Engineer: The target is an HPt domain-containing protein from a Gammaproteobacteria bacterium: MEGRPLDSVLDSEALDTIKSLEQPGTPSLLKRVIDTYLETSAPLVETISRSTQEKNAEDLLQSSHSLKSSSANVGAKRLAGLCAELESFARDEQLDDLVGRAEVVSKEYGLVVEALQVELSNIQE

The starting antibody Fv, numbered sequentially along each chain, is: VH: EVQLVQSGAEVKKPGESLKISCKGSGYDDDKYAVGWVRQMPGKGLEWMGIIISYLDFIRYSPSFQGQVTISADKSISTAYLQWSSLKASDTAMYYCARAELPDLPLQFWGQGTLVTVSS VL: DIQMTQSPSSLSASVGDRVTITCRASQSISSKLNWYQQKPGKAPKLLIYAASSLQSGVPSRFSGSGSGTDFTLTISSLQPEDFATYYCQQNYRAPFTFGQGTKVEVK

The two are predicted to dock like this:
Amino acid sequence: MEGRPLDSVLDSEALDTIKSLEQPGTPSLLKRVIDTYLETSAPLVETISRSTQEKNAEDLLQSSHSLKSSSANVGAKRLAGLCAELESFARDEQLDDLVGRAEVVSKEYGLVVEALQVELSNIQE
Amino acid sequence: EVQLVQSGAEVKKPGESLKISCKGSGYDDDKYAVGWVRQMPGKGLEWMGIIISYLDFIRYSPSFQGQVTISADKSISTAYLQWSSLKASDTAMYYCARAELPDLPLQFWGQGTLVTVSS
Amino acid sequence: DIQMTQSPSSLSASVGDRVTITCRASQSISSKLNWYQQKPGKAPKLLIYAASSLQSGVPSRFSGSGSGTDFTLTISSLQPEDFATYYCQQNYRAPFTFGQGTKVEVK
Repeated sequence: MEGRPLDSVLDSEALDTIKSLEQPGTPSLLKRVIDTYLETSAPLVETISRSTQEKNAEDLLQSSHSLKSSSANVGAKRLAGLCAELESFARDEQLDDLVGRAEVVSKEYGLVVEALQVELSNIQE
Repeated sequence: EVQLVQSGAEVKKPGESLKISCKGSGYDDDKYAVGWVRQMPGKGLEWMGIIISYLDFIRYSPSFQGQVTISADKSISTAYLQWSSLKASDTAMYYCARAELPDLPLQFWGQGTLVTVSS
Repeated sequence: DIQMTQSPSSLSASVGDRVTITCRASQSISSKLNWYQQKPGKAPKLLIYAASSLQSGVPSRFSGSGSGTDFTLTISSLQPEDFATYYCQQNYRAPFTFGQGTKVEVK
């Protein structure tokens, strides 16, 4: 999975659906969705990393569930899938050996942020 | 299981106000949209508008802009459709439906609220 | 606004028939076309989204095809529970307009 092209990190269909609601002459809904994601997702990634180190099942469950849902909304399917796995482990209280999985989440999150910044740069004001 | 439960049928007179509700439940988060659809007696489906409450976003069909108000209370997972002054031509079945982001087809529907406006 | 026109307005069919309903958009909508089923006294039910994607729980005898302006819903072998009214809807650009409906009746 190394060196994934940025155009494969996000599902363009998810972004197109968001654009379908936009009205010319009004602020971009896509920009609002992306800004909201970027604003709320970084603390969730931090909480996932900390929770796997501290073996905090409740924090891991809540943060992985939230990041799963918000990532799906911006078309970040792989990140959403990684979060679903962590959510399942947290629900079953199987918290051994998850630090490596949290590192994969952080790496994929970096790619998602980079791809979303490209999308933001393409939005006309 | 996602469920949408709408408020009960209404019988009103022209000029009266009305607010109907659509309460959602299920194993989900707040990252979804609620659409409103009108069906006049014996007629087809009409898209009225959509609300995405976690983004504070509302889009109306031009036919309904200024005629109704769409709103939501996120704390109780409830969307609303509201008239300030009903007309006889507002007599219809009103459906709410949940659309999930990123795809916006109307996946889950409420049972409908029949609104009858007559003198 | 994008207008959606269905054909036919109604049709009569027997159990086992292959049924085809068409939907035409007034401009290209790519593949942003949904199909719904509605039975009398009931809320609509999503069948197909994105022109050809089958909604979870919908029988495989339902299929959708098309892109651009011309779309088709096909029921490969009509069952007794399939007598209903069918609506297309575009979600390419708001307002997300519906077609006028096609009633499928018992012959």

Analyst: All structures and effects here come from computation, not from laboratory measurement.

Engineer: The first variant changes heavy-chain Tyr54 to Arg and Asp56 to Phe. Tyr54 hydrogen-bonds to target Asn73, and the Asp56 backbone to target Arg32. What happens?

Analyst: The pair is predicted to impair binding severely. No reliable pose emerges, so repulsion between the new arginine and target Arg32 is only a guess.

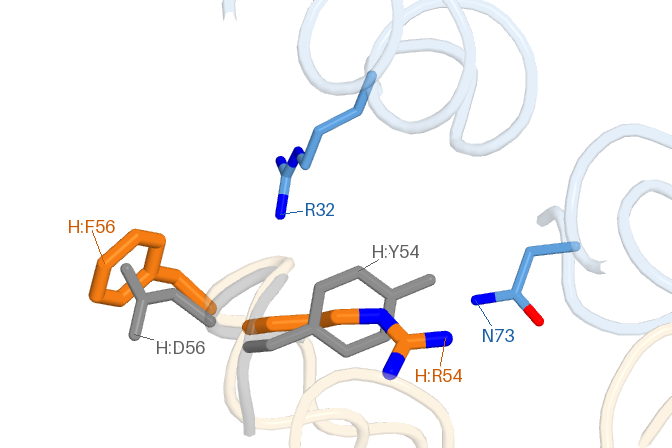
Heavy-chain Tyr54 to Arg and Asp56 to Phe on the earlier pose, with old side chains gray, new ones orange, and target Arg32 and Asn73 blue. These views use one predicted model apiece and draw its polar contacts as dashes; the text counts only contacts that most of the models share.

Engineer: What about light-chain Lys32 to Arg and Phe96 to Leu? Lys32 makes a salt bridge with target Glu13 and a hydrogen bond to Thr17, while Phe96 rests against target Ser20 and Leu21.

Analyst: These are predicted to improve binding, giving a new running best. Both new residues only graze the target, but heavy-chain Ile52 gains target Leu29, and heavy-chain Arg59 gains target Ser20 and Leu21. Other contacts disappear, so any benefit may come from the interface resettling.

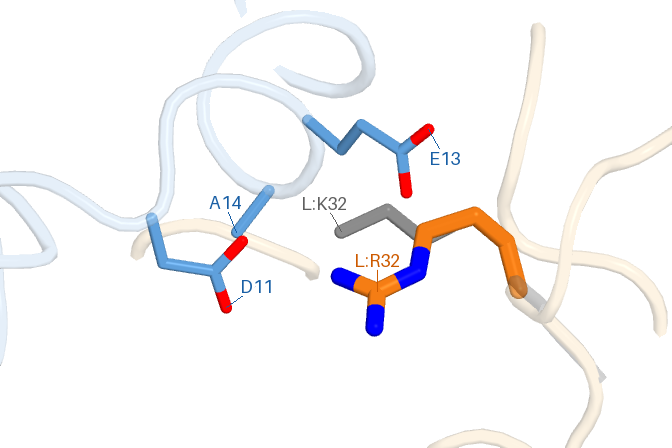
Light-chain Lys32 to Arg near target Glu13 and Ala14, with the old binder laid onto the new pose.

Engineer: Next come heavy-chain Ile50 to Pro and Tyr54 to Glu. In the running best, these touch target Leu21 and Thr36, respectively.

Analyst: Binding is predicted to be greatly impaired, with no dependable pose. Proline may distort the strand leading into CDR-H2, and glutamate is probably a poor substitute for a packed ring.

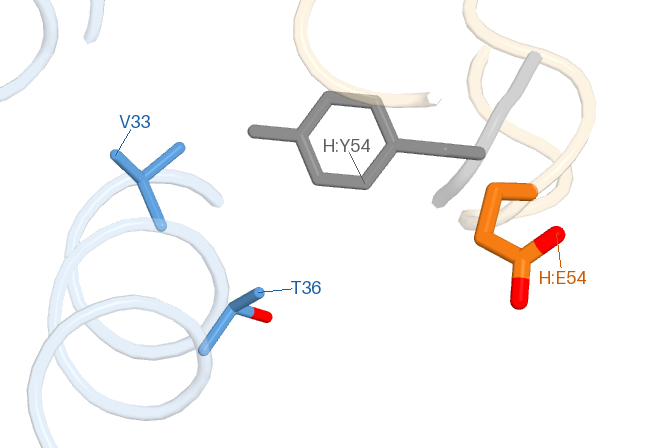
Heavy-chain Tyr54 to Glu on the earlier pose, beside target Val33 and Thr36.

Engineer: And heavy-chain Gln107 to Glu with light-chain Arg32 to Ser? The glutamine has no lasting target contact, and the arginine brushes target Glu13 and Ala14.

Analyst: That is predicted to impair binding. Neither replacement holds a contact. Heavy-chain Arg59 loses its recent gains and heavy-chain Lys31 its backbone bond to target Asn73, but other contacts form, leaving the cause unclear.

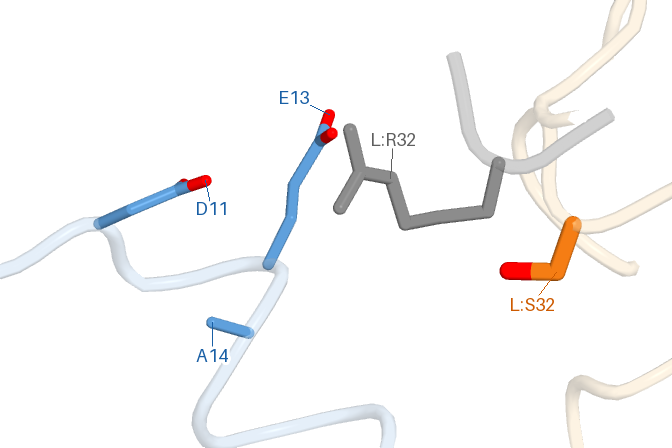
Light-chain Arg32 to Ser near target Asp11, Glu13 and Ala14.

Engineer: Consider heavy-chain Asp29 to Glu, Lys31 to Arg and Phe57 to Arg, plus light-chain Tyr92 to Gly. Asp29 grazes target Ser69, Lys31 meets target Thr36 and Asn73, Phe57 covers target Leu21 and Leu29, and Tyr92 skims target Asp16, Thr17 and Ser20.

Analyst: Together they are predicted to impair binding sharply, and the pose is unresolved. Putting a charge against two leucines is a plausible cause, though nothing isolates it.

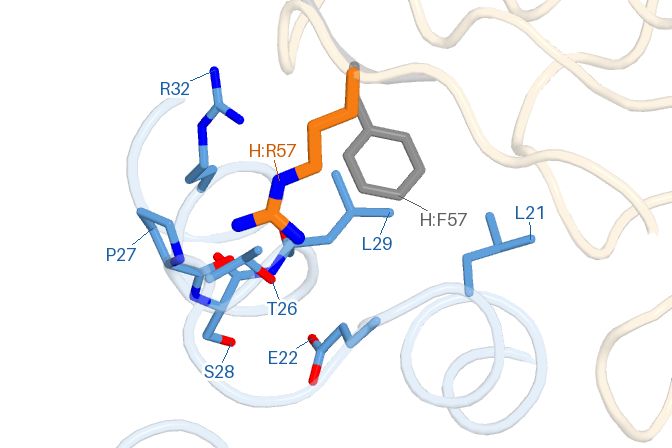
Heavy-chain Phe57 to Arg on the earlier pose, near target Leu21, Leu29 and Arg32.

Engineer: How do heavy-chain Lys31 to Tyr and Pro102 to His fare? Lys31 lies against target Thr36 and bonds to Asn73 through its backbone. Pro102 touches target Ala14, Leu15, Ile18 and Asn73.

Analyst: They are predicted to improve binding, and both join the running best. Tyr31 keeps the backbone bond and spreads over target Ser66, Ser69 and Ser70. His102 fits against target Ala14, Ala72 and Asn73, with hydrogen bonds to Thr17 and Asn73. Small serines and alanines probably leave room for polar rings, although the credit cannot be divided.

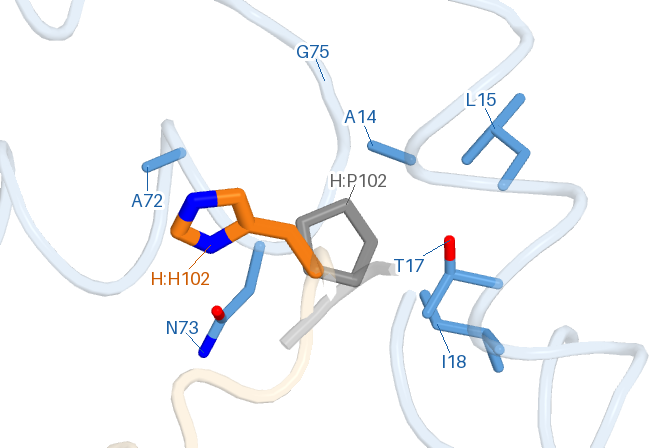
Heavy-chain Pro102 to His among target Ala14, Thr17, Ala72 and Asn73.

Engineer: Now take heavy-chain Asp28 to Ile, Leu55 to Ile, Asp103 to Leu and Pro105 to Ala. Asp28 touches target His65 near Glu87, and Leu55 meets target Arg32, Val33 and Thr36. Asp103 grazes target Thr17, while Pro105 makes no stable contact.

Analyst: This set is predicted to improve binding and becomes the running best. Ile28 stays on target His65, Ile55 keeps target Arg32 and Thr36, and the other two remain peripheral. New backbone hydrogen bonds link heavy-chain Leu101 to target Asn73 and light-chain Asn91 to target Ser20. Shedding negative charge near an acidic target may help, as may a reshaped CDR-H3.

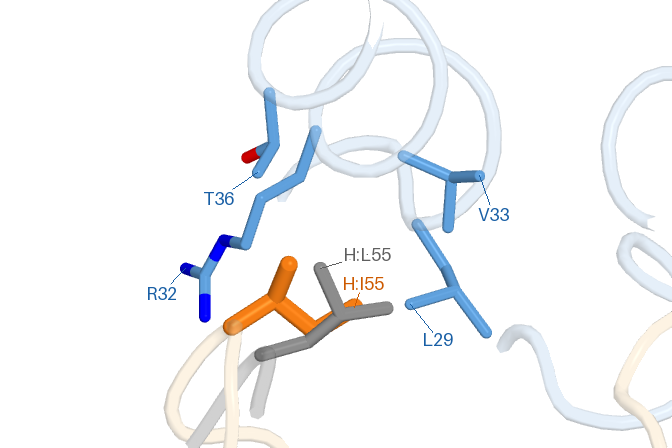
Heavy-chain Leu55 to Ile beside target Arg32, Val33 and Thr36.

Engineer: What of heavy-chain Tyr54 to Ile, Leu101 to Pro and His102 to Asn, with light-chain Asn91 to Ser? Tyr54 touches target Thr36, Leu101 target Val33 and Asn73, His102 the patch around target Ala72, and Asn91 target Ser20.

Analyst: The prediction is greatly impaired binding. Asn102 retains much of the histidine's contact, but Ile54 disengages, and Pro101 and Ser91 lose the backbone bonds. Proline, which is rigid and lacks an amide hydrogen, may suit this loop position poorly.

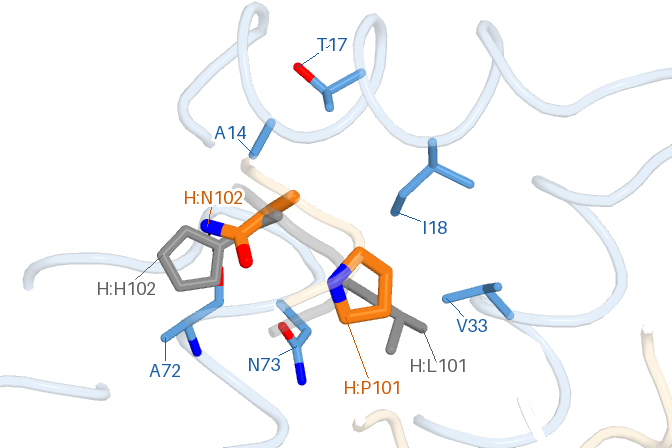
Heavy-chain His102 to Asn and Leu101 to Pro near target Ala14, Thr17, Val33 and Asn73.

Engineer: Suppose we pair heavy-chain Ile28 to Asp with light-chain Arg32 to Ser. The isoleucine touches target His65, and the arginine now forms salt bridges with target Glu13 and Asp16.

Analyst: Predicted binding is essentially unchanged, so the running best stays. Asp28 only brushes target His65, and the serine loses both bridges. Unless the changes offset each other, neither the isoleucine nor those bridges seems to matter much.

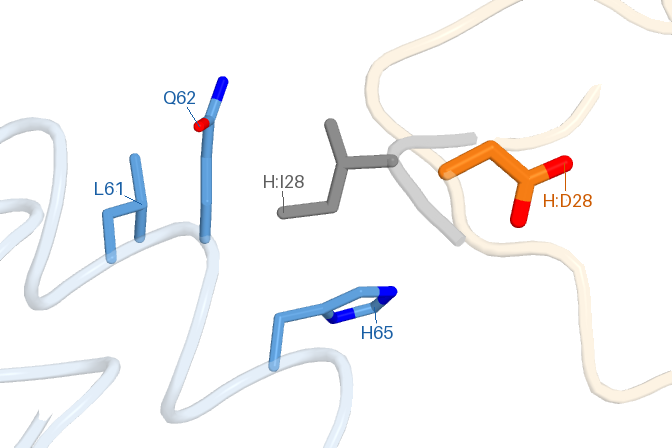
Heavy-chain Ile28 to Asp near target Leu61, Gln62 and His65.

Engineer: What follows from heavy-chain Tyr31 to Glu, Arg59 to Leu, Leu103 to Asp and Leu104 to Thr? Tyr31 covers the target's serines, and Arg59 bonds to the backbone of target Leu21 and Glu22. Leu103 skims target Thr17, and Leu104 presses on target Thr17 and Leu21.

Analyst: They are predicted to impair binding. Among the target's serines, Glu31 keeps only Ser70. Leu59 touches target Leu21 and Gln23 without hydrogen bonds, Asp103 stays marginal, and Thr104 loses target Leu21. Reduced packing and lost bonds probably both contribute.

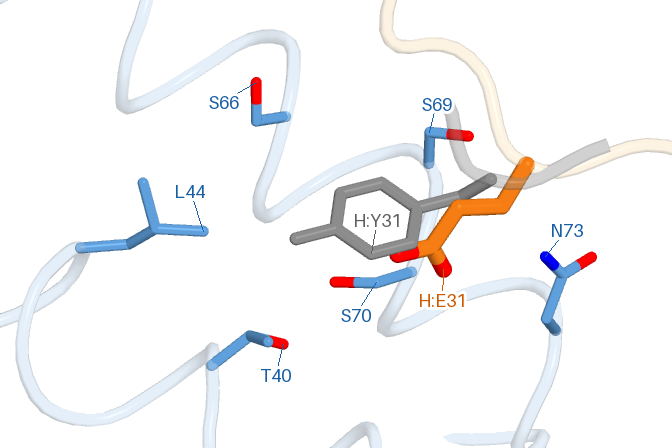
Heavy-chain Tyr31 to Glu facing target Ser66, Ser69 and Ser70.

Engineer: Then there are heavy-chain Tyr31 to Pro, Ile52 to Asp and Leu104 to Tyr, with light-chain Asn91 to Leu. Tyr31 and Leu104 start from those same contacts, Ile52 grazes target Leu21 and Leu29, and Asn91 bonds to target Ser20.

Analyst: This variant is predicted to impair binding heavily. Pro31 keeps only target Ser69, Tyr104 loses target Leu21, Asp52 holds no contact, and Leu91 loses the bond. Proline may rearrange CDR-H1, where neighboring contacts shift, and aspartate seems ill suited to the leucines.

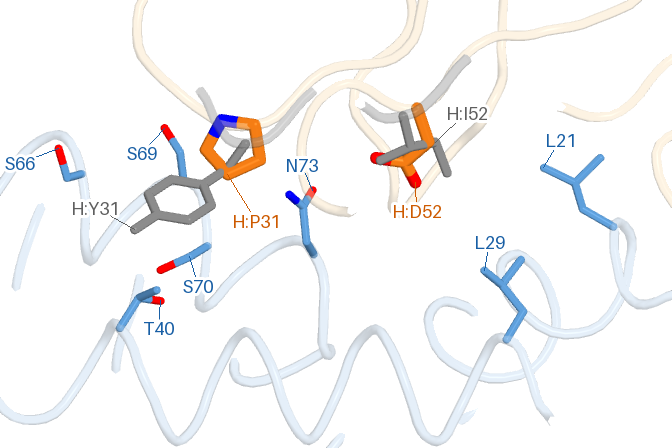
Heavy-chain Tyr31 to Pro and Ile52 to Asp with target Leu21, Leu29, Ser69 and Asn73.

Engineer: How about heavy-chain Tyr31 to Arg and Ile55 to Arg? The tyrosine lies on the target's serines, and the isoleucine on target Arg32 and Thr36.

Analyst: A large impairment of binding is predicted. Arg31 loses target Ser66, and heavy-chain Asp29 loses its hydrogen bonds to target His65 and Ser69. Arg55 adds a bond to target Thr36, but placing positive charge against target Arg32 may cost more than that earns.

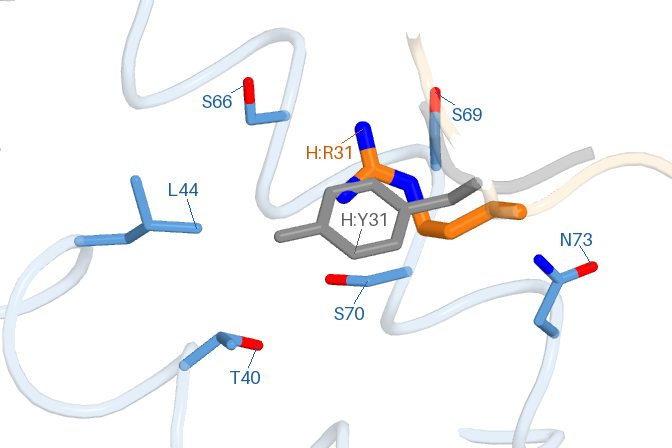
Heavy-chain Tyr31 to Arg beside target Ser66, Ser69, Ser70 and Asn73.

Engineer: And heavy-chain Tyr54 to Phe with Phe57 to Leu? Tyr54 leans on target Thr36, and Phe57 spans target Leu21 and Leu29.

Analyst: These are predicted to impair binding. Phe54 only skims target Thr36 and Asn73, while Leu57 keeps target Leu29 alone. The hydroxyl may help seat the tyrosine, and spanning both leucines may take a ring.

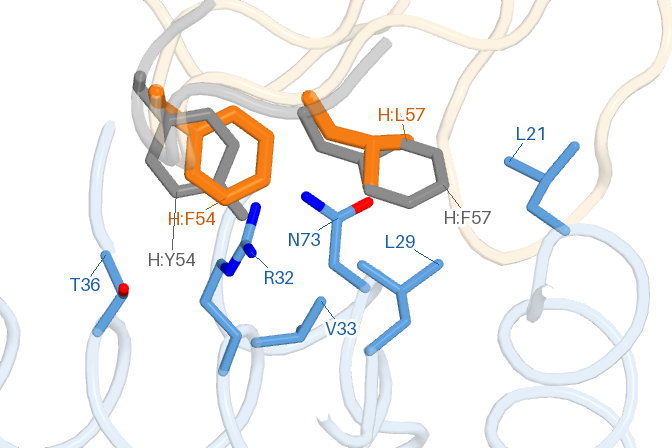
Heavy-chain Phe57 to Leu and Tyr54 to Phe near target Leu21, Leu29, Thr36 and Asn73.

Engineer: Next are heavy-chain Tyr54 to Leu, Asp56 to Asn and Leu104 to Arg, plus light-chain Leu96 to Val. Tyr54 meets target Thr36, and Asp56 bonds to target Arg32. Both leucines touch target Leu21, with Leu104 also on target Thr17.

Analyst: Binding is predicted to be severely impaired. Asn56 keeps the backbone bond, but Leu54 hardly reaches target Thr36. Arg104 gains a salt bridge to target Glu13, yet both it and Val96 lose target Leu21. The bridge apparently cannot make up for the lost packing.

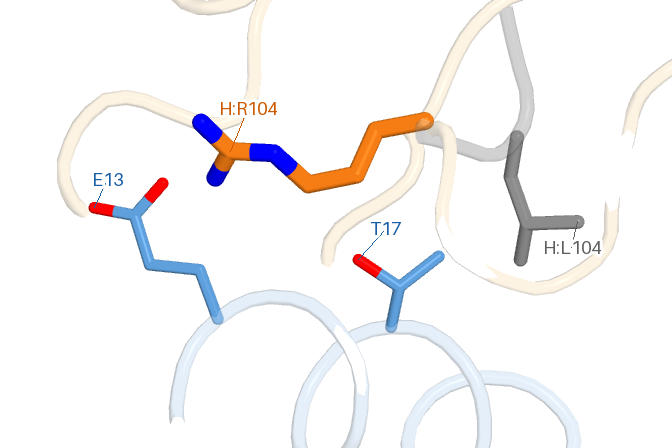
Heavy-chain Leu104 to Arg near target Glu13 and Thr17, with the old binder laid onto the new pose.

Engineer: What about light-chain Arg32 to Tyr and Arg93 to Ile? The former pairs with target Glu13 and Asp16, and the latter grazes target Ser20.

Analyst: They are predicted to leave binding about level, and neither is kept. Tyr32 lies against both acids and hydrogen-bonds to target Asp16, while Ile93 remains marginal. Again the salt bridges look dispensable.

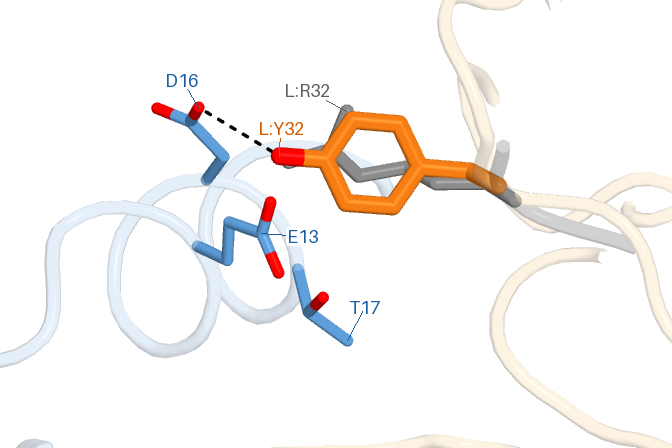
Light-chain Arg32 to Tyr beside target Glu13, Asp16 and Thr17.

Engineer: And heavy-chain Asp56 to Gln with His102 to Tyr? Their backbones bond to target Arg32 and Thr17, respectively, and His102 sits against target Ala14, Ala72 and Asn73.

Analyst: No appreciable shift in binding is predicted, so the running best stands. All those contacts persist, probably because backbone bonds can survive side-chain swaps and one ring can replace another here.

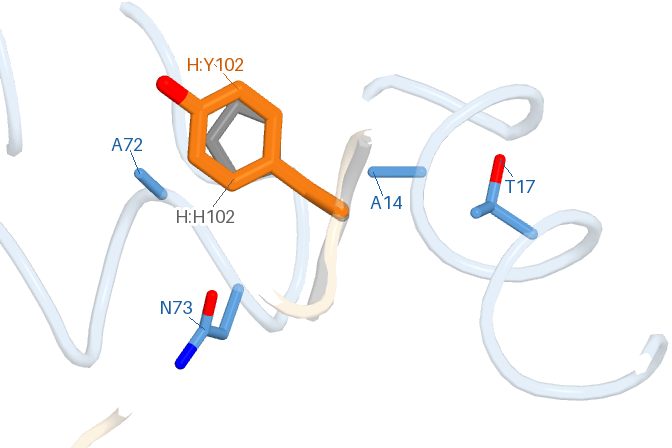
Heavy-chain His102 to Tyr among target Ala14, Thr17, Ala72 and Asn73.

Engineer: Which design is best overall?

Analyst: It carries heavy-chain Asp28 to Ile, Lys31 to Tyr, Leu55 to Ile, Pro102 to His, Asp103 to Leu and Pro105 to Ala, with light-chain Lys32 to Arg and Phe96 to Leu. Together these are predicted to improve binding greatly over the start, with a confidently modelled interface. Its sequence is: VH: EVQLVQSGAEVKKPGESLKISCKGSGYIDDYYAVGWVRQMPGKGLEWMGIIISYIDFIRYSPSFQGQVTISADKSISTAYLQWSSLKASDTAMYYCARAELHLLALQFWGQGTLVTVSS VL: DIQMTQSPSSLSASVGDRVTITCRASQSISSRLNWYQQKPGKAPKLLIYAASSLQSGVPSRFSGSGSGTDFTLTISSLQPEDFATYYCQQNYRAPLTFGQGTKVEVK

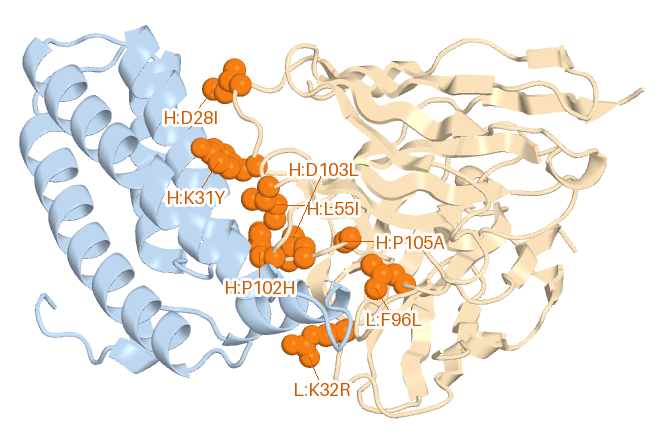
The final complex, with the target pale blue, the binder pale orange, and side chains that differ from the start as orange spheres.

Engineer: What does this target want from a binder?

Analyst: Changes come in groups, so preferences at single positions are inferred. The predictions favor hydrophobic cover for target Leu21 and Leu29, notably from heavy-chain Ile50, Phe57 and Leu104 and light-chain Leu96, with heavy-chain Arg59 bonding to the adjacent target backbone. In the heavy chain they also favor Tyr31 over the target's serines, Tyr54 at target Thr36, and histidine or tyrosine at position 102 beside target Ala14 and Asn73. Heavy-chain Asp29 and the Leu101 backbone add hydrogen bonds.

Heavy-chain positions 28 and 56 and light-chain position 32 appear more tolerant. The predictions disfavor variants with charges against the target's leucines, arginine beside target Arg32, replacements for heavy-chain Tyr31 or Tyr54, or proline at heavy-chain positions 31, 50 or 101.